Designing a minibinder against archaeal ribosomal protein uL13

How can a small protein hold on to a surface crowded with flexible, positively charged side chains? That was the problem posed by archaeal large ribosomal subunit protein uL13, at a site where lysines and arginines lay among histidines, leucines and prolines. Every structure here was a computer model, and every effect on binding was predicted from those models rather than measured.

The target sequence was: MLIIDAENAVTGRLATYVAKELLKGEEVHVINAEKAIISGEKRYTENKYKEKRDLKNKQDPERSPKYPRLPHLFVKKIIKGMLPRKKASGRAALKRLRVHSGNPLGKEGKKIEGVIASEMLRKYITIEELCKKLGWRGL

The starting binder, 72 residues long, was: MSREELILLIVLQKEDIDELIYEYEEAYEEAKKNAKNEKDYEYIKYRYKKQSKRAEELLNYLDKLKKELKKQ

Computed backbone of the complex, before any changes:
Amino acid sequence: MLIIDAENAVTGRLATYVAKELLKGEEVHVINAEKAIISGEKRYTENKYKEKRDLKNKQDPERSPKYPRLPHLFVKKIIKGMLPRKKASGRAALKRLRVHSGNPLGKEGKKIEGVIASEMLRKYITIEELCKKLGWRGL
Amino acid sequence: MSREELILLIVLQKEDIDELIYEYEEAYEEAKKNAKNEKDYEYIKYRYKKQSKRAEELLNYLDKLKKELKKQ
Repeated sequence: MLIIDAENAVTGRLATYVAKELLKGEEVHVINAEKAIISGEKRYTENKYKEKRDLKNKQDPERSPKYPRLPHLFVKKIIKGMLPRKKASGRAALKRLRVHSGNPLGKEGKKIEGVIASEMLRKYITIEELCKKLGWRGL
Repeated sequence: MSREELILLIVLQKEDIDELIYEYEEAYEEAKKNAKNEKDYEYIKYRYKKQSKRAEELLNYLDKLKKELKKQ
């Protein structure tokens, strides 16, 4: 069982790392999912995910979330997209994944070198901030 | 059960309920895109209603766990 701390982790890099470990057969817990980040201009990222939500609602005016507004589901969806889910191995790998907001396990997670954002990164948004812009009330 | 164990159970149960709701909401929207007639829409509504009732039952259980936590 591998416990990975997502704080200050670049979400795309984190997801790639986690997907590789899952496909090896590892059980993976990701903690502090709300504290992961997406690099790039904050407003651009906000508009990107709001636009994805709004475009899907055009064909059905009912308010349905097209992208998760909850941090743990948001991060899990990104990891899920990197698994070969048409294959049994990918579906089995997904079952070995659990993503948490905060740290309900109470165990120290590992921060992965190469996944953690550089101290020089200036333009980013946390998953927490993004999800709040998408309608999440917070913890 | 200890206070810490009850807190963990509540959090894990909520995570599972959140994912269940997200998944059947997404499936409902997907199915509506592929519906071709009123019979398809009625079946899609029937399945959605079944899934929402299951989620409601799980949320009621979660509320009972939260009430137990407040008593401790």

The binder's first helix ran from target Pro104, past Arg98 and Leu73, to the loop around Asp60. A script made each mutant from the best design so far, the parent. Throughout, substituted residues are the binder's, and the partners they touched are the target's.

1. The first mutant combined p.Glu4Gln and p.Lys33Tyr, replacing residues that had no lasting contact with the target. Predicted binding improved, and this became the parent. Tyr33 rested against target Lys58, Gln4 stayed free, and binder Glu26 lost its salt bridge to target Lys77. Trading a positive charge for a ring beside a lysine plausibly helped, although neither substitution was tested alone.

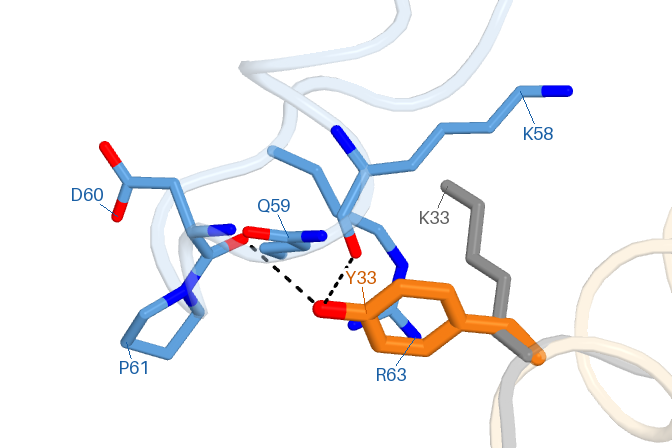
Substitution p.Lys33Tyr near target Lys58 to Pro61, with the old binder overlaid on the new pose: old side chain gray, new orange, target residues blue. Throughout, dashed lines are the polar contacts of just the one model drawn; the text follows the consensus of the predictions, so the two can differ.

2. Next came p.Leu12Glu and p.Tyr22Phe. Leu12 lay against Arg98, sharing a backbone hydrogen bond, while Tyr22 touched Pro68 and Leu73 and hydrogen-bonded to the Lys66 backbone. In silico, this looked like a severe downgrade. No reliable complex emerged; the missing hydroxyl or the added charge could have been responsible.

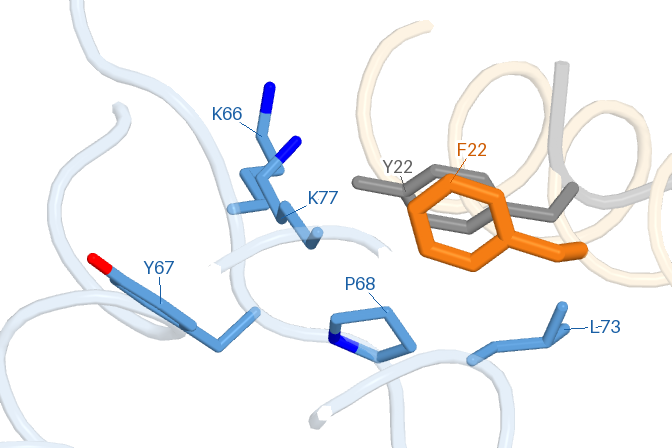
Substitution p.Tyr22Phe with target Lys66, Pro68 and Leu73.

3. Substitutions p.Val11Ile and p.Tyr33Ala altered the residues touching Pro104 and Lys58, respectively. The pair was predicted to harm binding. Ile11 still reached Pro104, but Ala33 held nothing, suggesting that the lost ring was the cost.

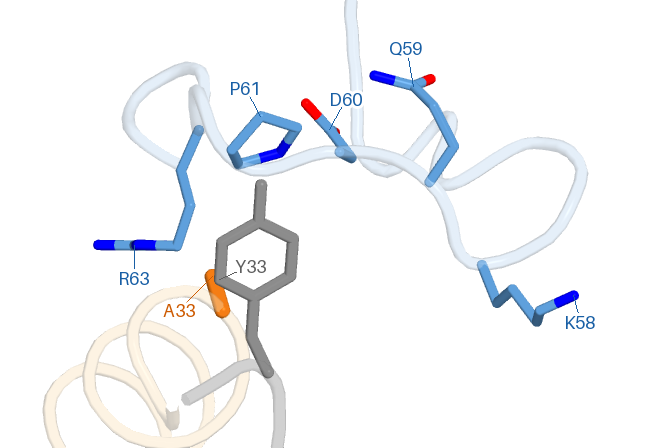
Substitution p.Tyr33Ala beside target Lys58 to Pro61.

4. With p.Asp16Tyr and p.Glu30Ala, the mutant exchanged acids that had formed salt bridges to Arg98 and Arg63. It ranked far below the parent in predicted binding and could not be placed with confidence. Lost charge pairing or the tyrosine's bulk might explain that.

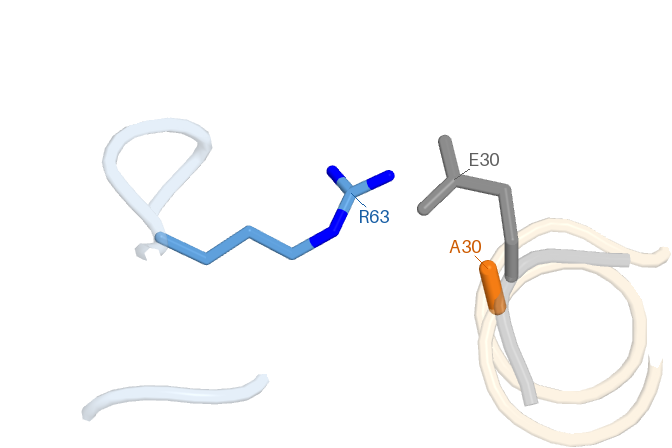
Substitution p.Glu30Ala near target Arg63, overlaid on the parent's pose.

5. This mutant carried p.Leu12Trp and p.Asn34Glu, where Leu12 had leaned on Arg98 and Asn34 had only grazed Arg63. Predicted binding was essentially unchanged, so the parent stayed. Trp12 spread across His29, Arg98 and His100, while Glu34 found no partner. Broader contact brought no evident gain.

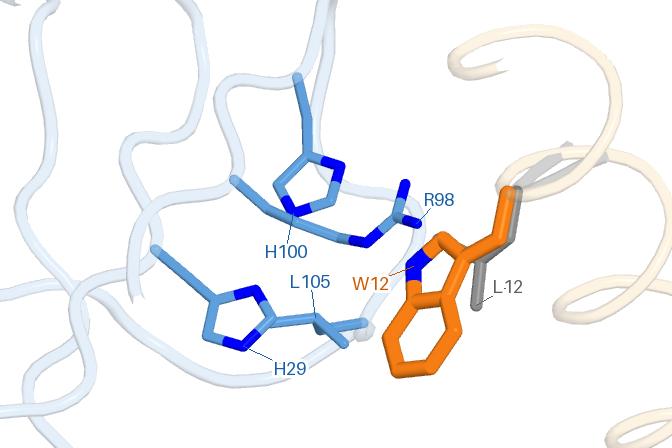
Substitution p.Leu12Trp among target His29, Arg98 and His100.

6. Then came p.Asp18Leu and p.Tyr22Arg. Asp18 had nestled against Leu70 and His72, and Tyr22 against Lys66, Pro68 and Leu73. The calculation indicated a major downgrade, with no dependable binding mode. Arginine probably suited these basic surroundings poorly, though removing the acid may also have mattered.

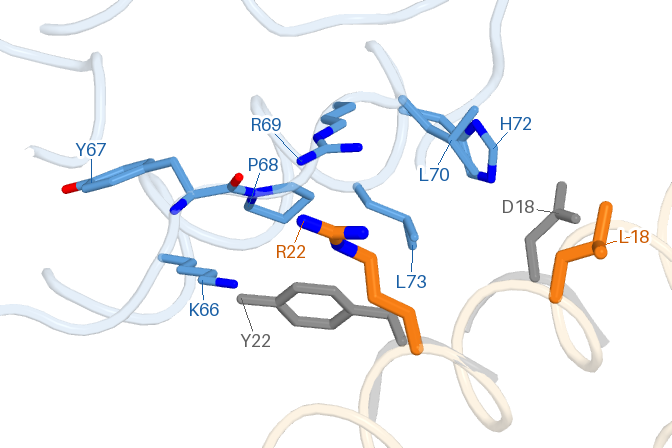
Substitutions p.Tyr22Arg and p.Asp18Leu on the parent's pose, near target Pro68, Leu70 and His72.

7. Substitutions p.Glu19Leu and p.Glu30Trp replaced Glu19, which lay on Leu73 and paired with Lys76, and Glu30, which paired with Arg63. For modelled binding, they were very harmful, leaving the pose uncertain. Leucine could offer Leu73 a greasy surface but could offer Lys76 no charge, one possible cause.

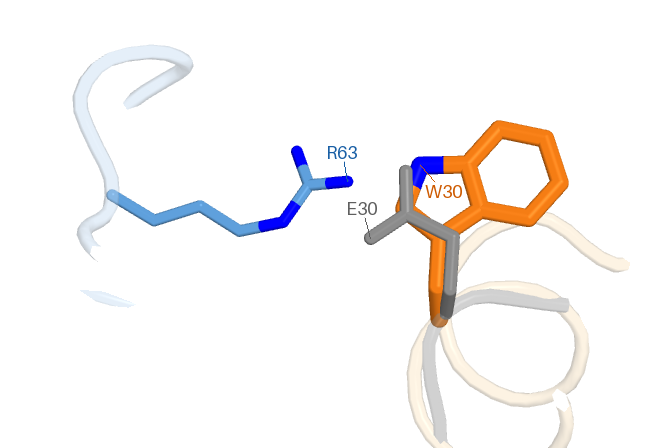
Substitution p.Glu30Trp beside target Arg63, superimposed on the parent's pose.

8. Both p.Leu12Val and p.Glu15Asp shortened side chains. Leu12 had touched Arg98; Glu15 had paired with Arg98, touched His72 and hydrogen-bonded to His100. The prediction put this mutant far below the parent, without a trustworthy complex. Aspartate kept the charge but perhaps lacked the reach, although valine could have contributed.

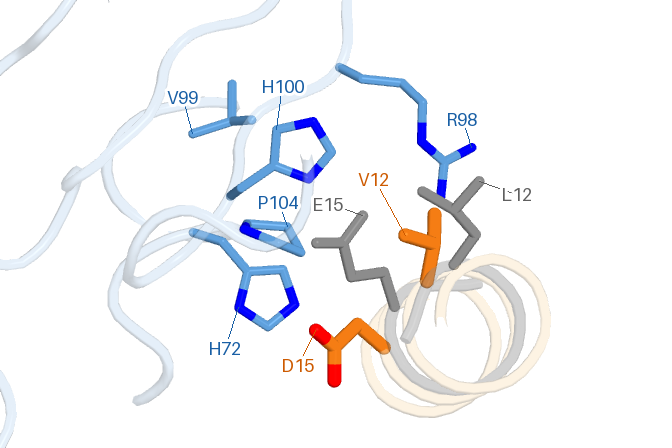
Substitutions p.Glu15Asp and p.Leu12Val on the parent's pose, with target His72, Arg98 and His100.

9. Substitutions p.Leu12Ser and p.Glu30Met changed the residues against Arg98 and Arg63. Computed binding stayed about level, and the parent was kept. Ser12 preserved the backbone hydrogen bond, Met30 let go of Arg63, and binder Leu8 left target Pro104. Apparently neither the Leu12 side chain nor the Glu30 salt bridge was essential.

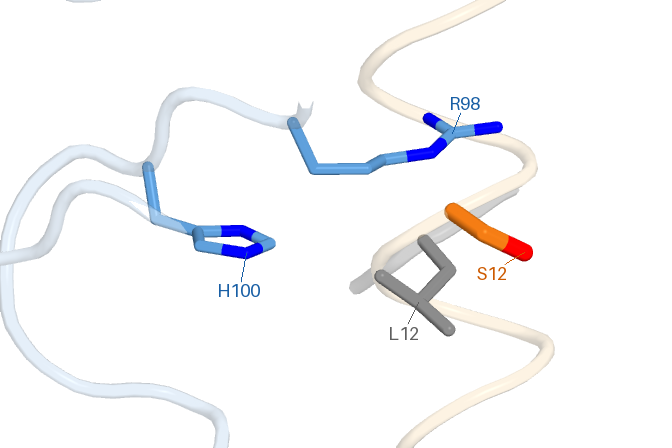
Substitution p.Leu12Ser with target Arg98 and His100.

10. Next, p.Glu30Gln and p.Tyr33Glu replaced the partners of Arg63 and Lys58. In silico it looked like a wash, and neither was retained. Gln30 made no stable contact, and Glu33 merely brushed Lys56. The contacts did not explain why losing the ring was tolerated here but not in the third mutant.

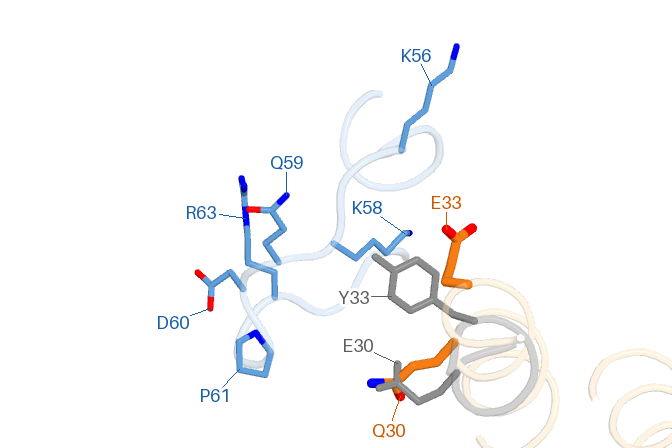
Substitutions p.Tyr33Glu and p.Glu30Gln near target Lys56, Lys58 and Arg63.

11. This mutant joined p.Glu15Leu to p.Glu30Tyr. Glu15 had engaged His72, Arg98 and His100, and Glu30 had engaged Arg63. The predicted effect was very damaging, and no convincing pose remained. Since position 30 had tolerated other residues, suspicion fell on the loss of Glu15's polar bonds.

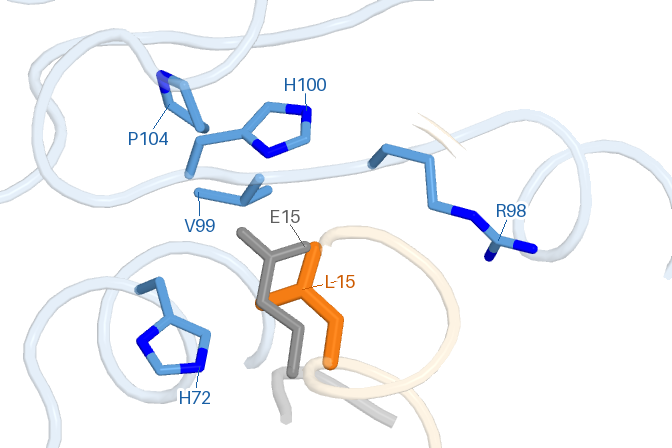
Substitution p.Glu15Leu among target His72, Arg98 and His100.

12. Substitution p.Asp16Ser removed an acid paired with Arg98, while p.Glu19Asp shortened the one touching Leu73 and Lys76. The mutant was expected to bind far worse than the parent, and its placement was unresolved. Either salt bridge, or both, may have been needed to position the helix.

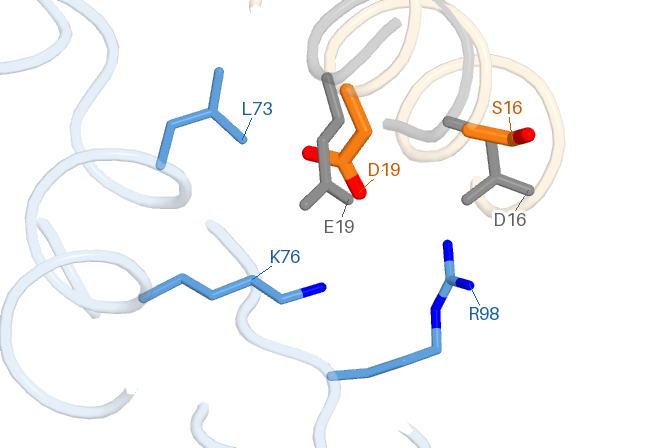
Substitutions p.Glu19Asp and p.Asp16Ser on the parent's pose, with target Leu73, Lys76 and Arg98.

13. Substitution p.Asp18Glu lengthened the acid against Leu70 and His72, while p.Glu30Arg reversed the charge paired with Arg63. Predicted binding improved, making this the new parent. Glu18 kept Leu70 and hydrogen-bonded to His72, and Arg30 settled on Pro61. Binder Tyr22 left target Leu73 and hydrogen-bonded to Lys77, while binder Glu25 and Glu26 gained salt bridges to target Arg53 and Lys77. The helix seemed to have reseated, and either substitution could have driven that.

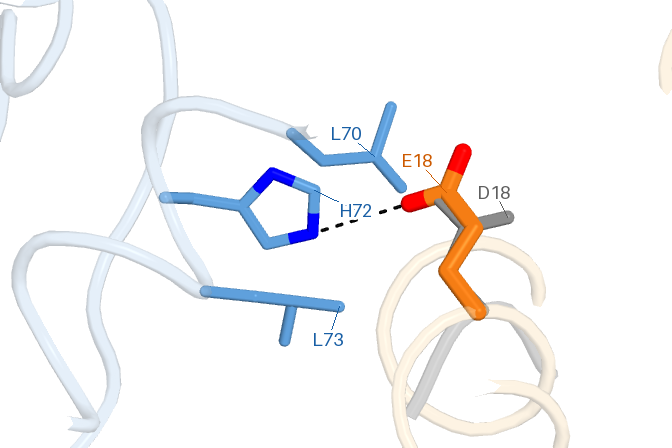
Substitution p.Asp18Glu with target Leu70, His72 and Leu73.

14. Substitutions p.Glu15Lys and p.Glu19Arg reversed the charges paired with Arg98 and Lys76. Modelling suggested a steep downgrade and gave no credible complex. Repulsion between like charges was the likely reason.

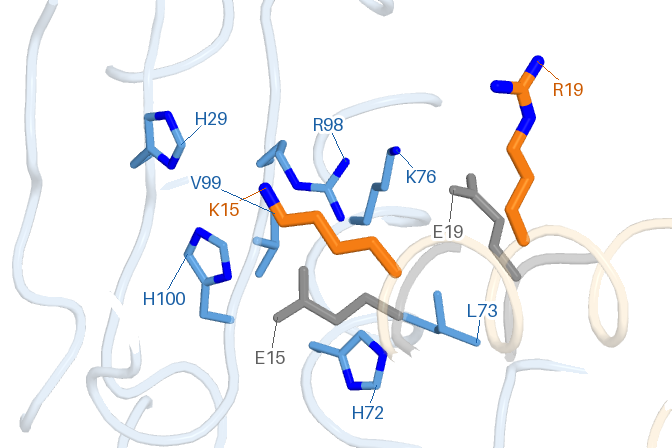
Substitutions p.Glu15Lys and p.Glu19Arg on the parent's pose, near target Lys76, Arg98 and His100.

15. Then p.Asp16Ala and p.Glu26Tyr replaced the acids bridging to Arg98 and Lys77. They did great harm to predicted binding, and the pose became unreliable. An earlier parent had managed without the Glu26 bridge, which pointed toward Asp16, though the tyrosine's bulk could not be excluded.

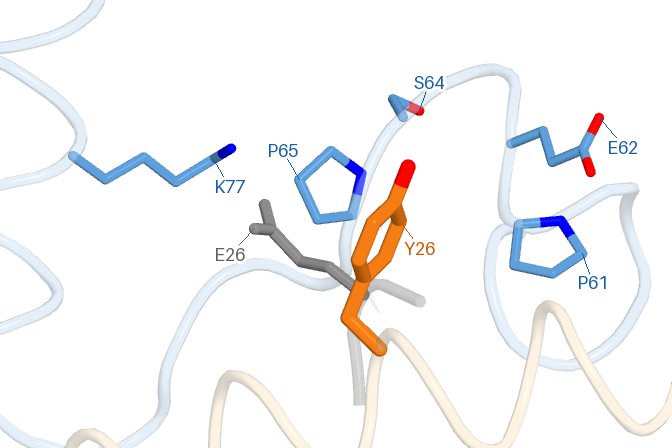
Substitution p.Glu26Tyr near target Pro61, Pro65 and Lys77.

16. This mutant carried p.Leu8Val and p.Glu25Leu. Leu8 had covered Pro104 and Leu105, and Glu25 had paired with Arg53. It ranked below the parent as a predicted binder. Val8 only skimmed its partners, and Leu25 lay against Arg63 instead, so looser packing and the lost bridge were both plausible costs.

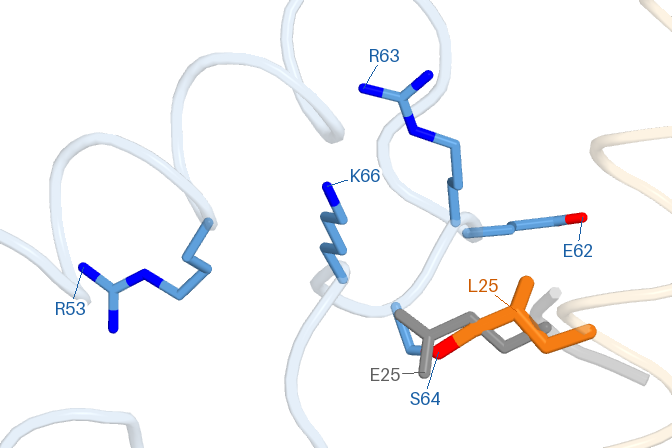
Substitution p.Glu25Leu with target Arg53, Arg63 and Lys66.

17. Substitutions p.Glu18Asp and p.Tyr22Ile changed Glu18, which met Leu70 and His72, and Tyr22, which lay on Pro68 and hydrogen-bonded to Lys77 and the Lys66 backbone. Predicted binding weakened sharply, with no well-defined complex. Aspartate had served at position 18 before, so losing the tyrosine was the likelier cause.

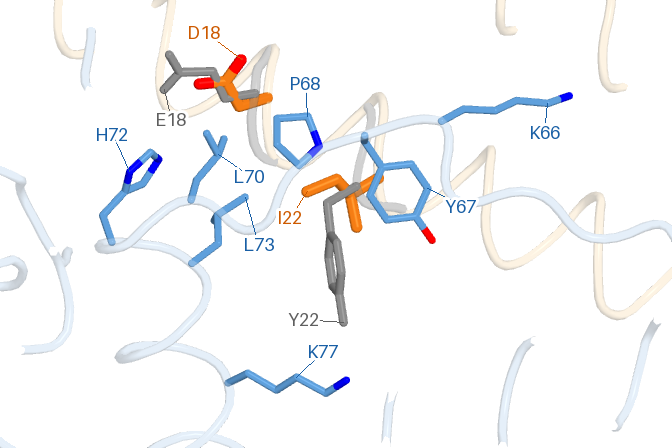
Substitutions p.Tyr22Ile and p.Glu18Asp near target Lys66, Pro68, His72 and Lys77.

The best design was therefore the thirteenth mutant, carrying p.Glu4Gln, p.Asp18Glu, p.Glu30Arg and p.Lys33Tyr. It ranked far above the start in predicted binding, with a confidently modelled interface.

Its sequence was: MSRQELILLIVLQKEDIEELIYEYEEAYERAKYNAKNEKDYEYIKYRYKKQSKRAEELLNYLDKLKKELKKQ

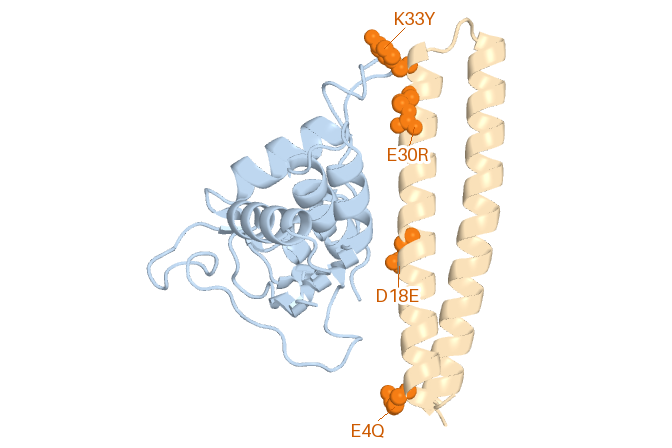
The final complex, with the target pale blue, the binder pale orange and side chains differing from the start as orange spheres.

So what did this target want? The predictions favored a helix with an acidic center: binder Glu15 and Asp16 against target Arg98, and binder Glu19 against target Lys76. They also favored binder Tyr22, offering both a ring for target Pro68 and a hydroxyl for hydrogen bonds. Every mutant that altered one of these four fared far worse, although each carried two substitutions.

Around that center, the favored binder had leucine at position 8 for target Pro104 and Leu105, glutamates at 18, 25 and 26 for target His72, Arg53 and Lys77, and tyrosine at 33 along the target's Lys58 loop. Binder positions 12 and 30 appeared more permissive. Above all, the predictions argued against neutralizing or reversing the central acids, and against assuming that a conservative exchange there, glutamate to aspartate or tyrosine to phenylalanine, would be harmless.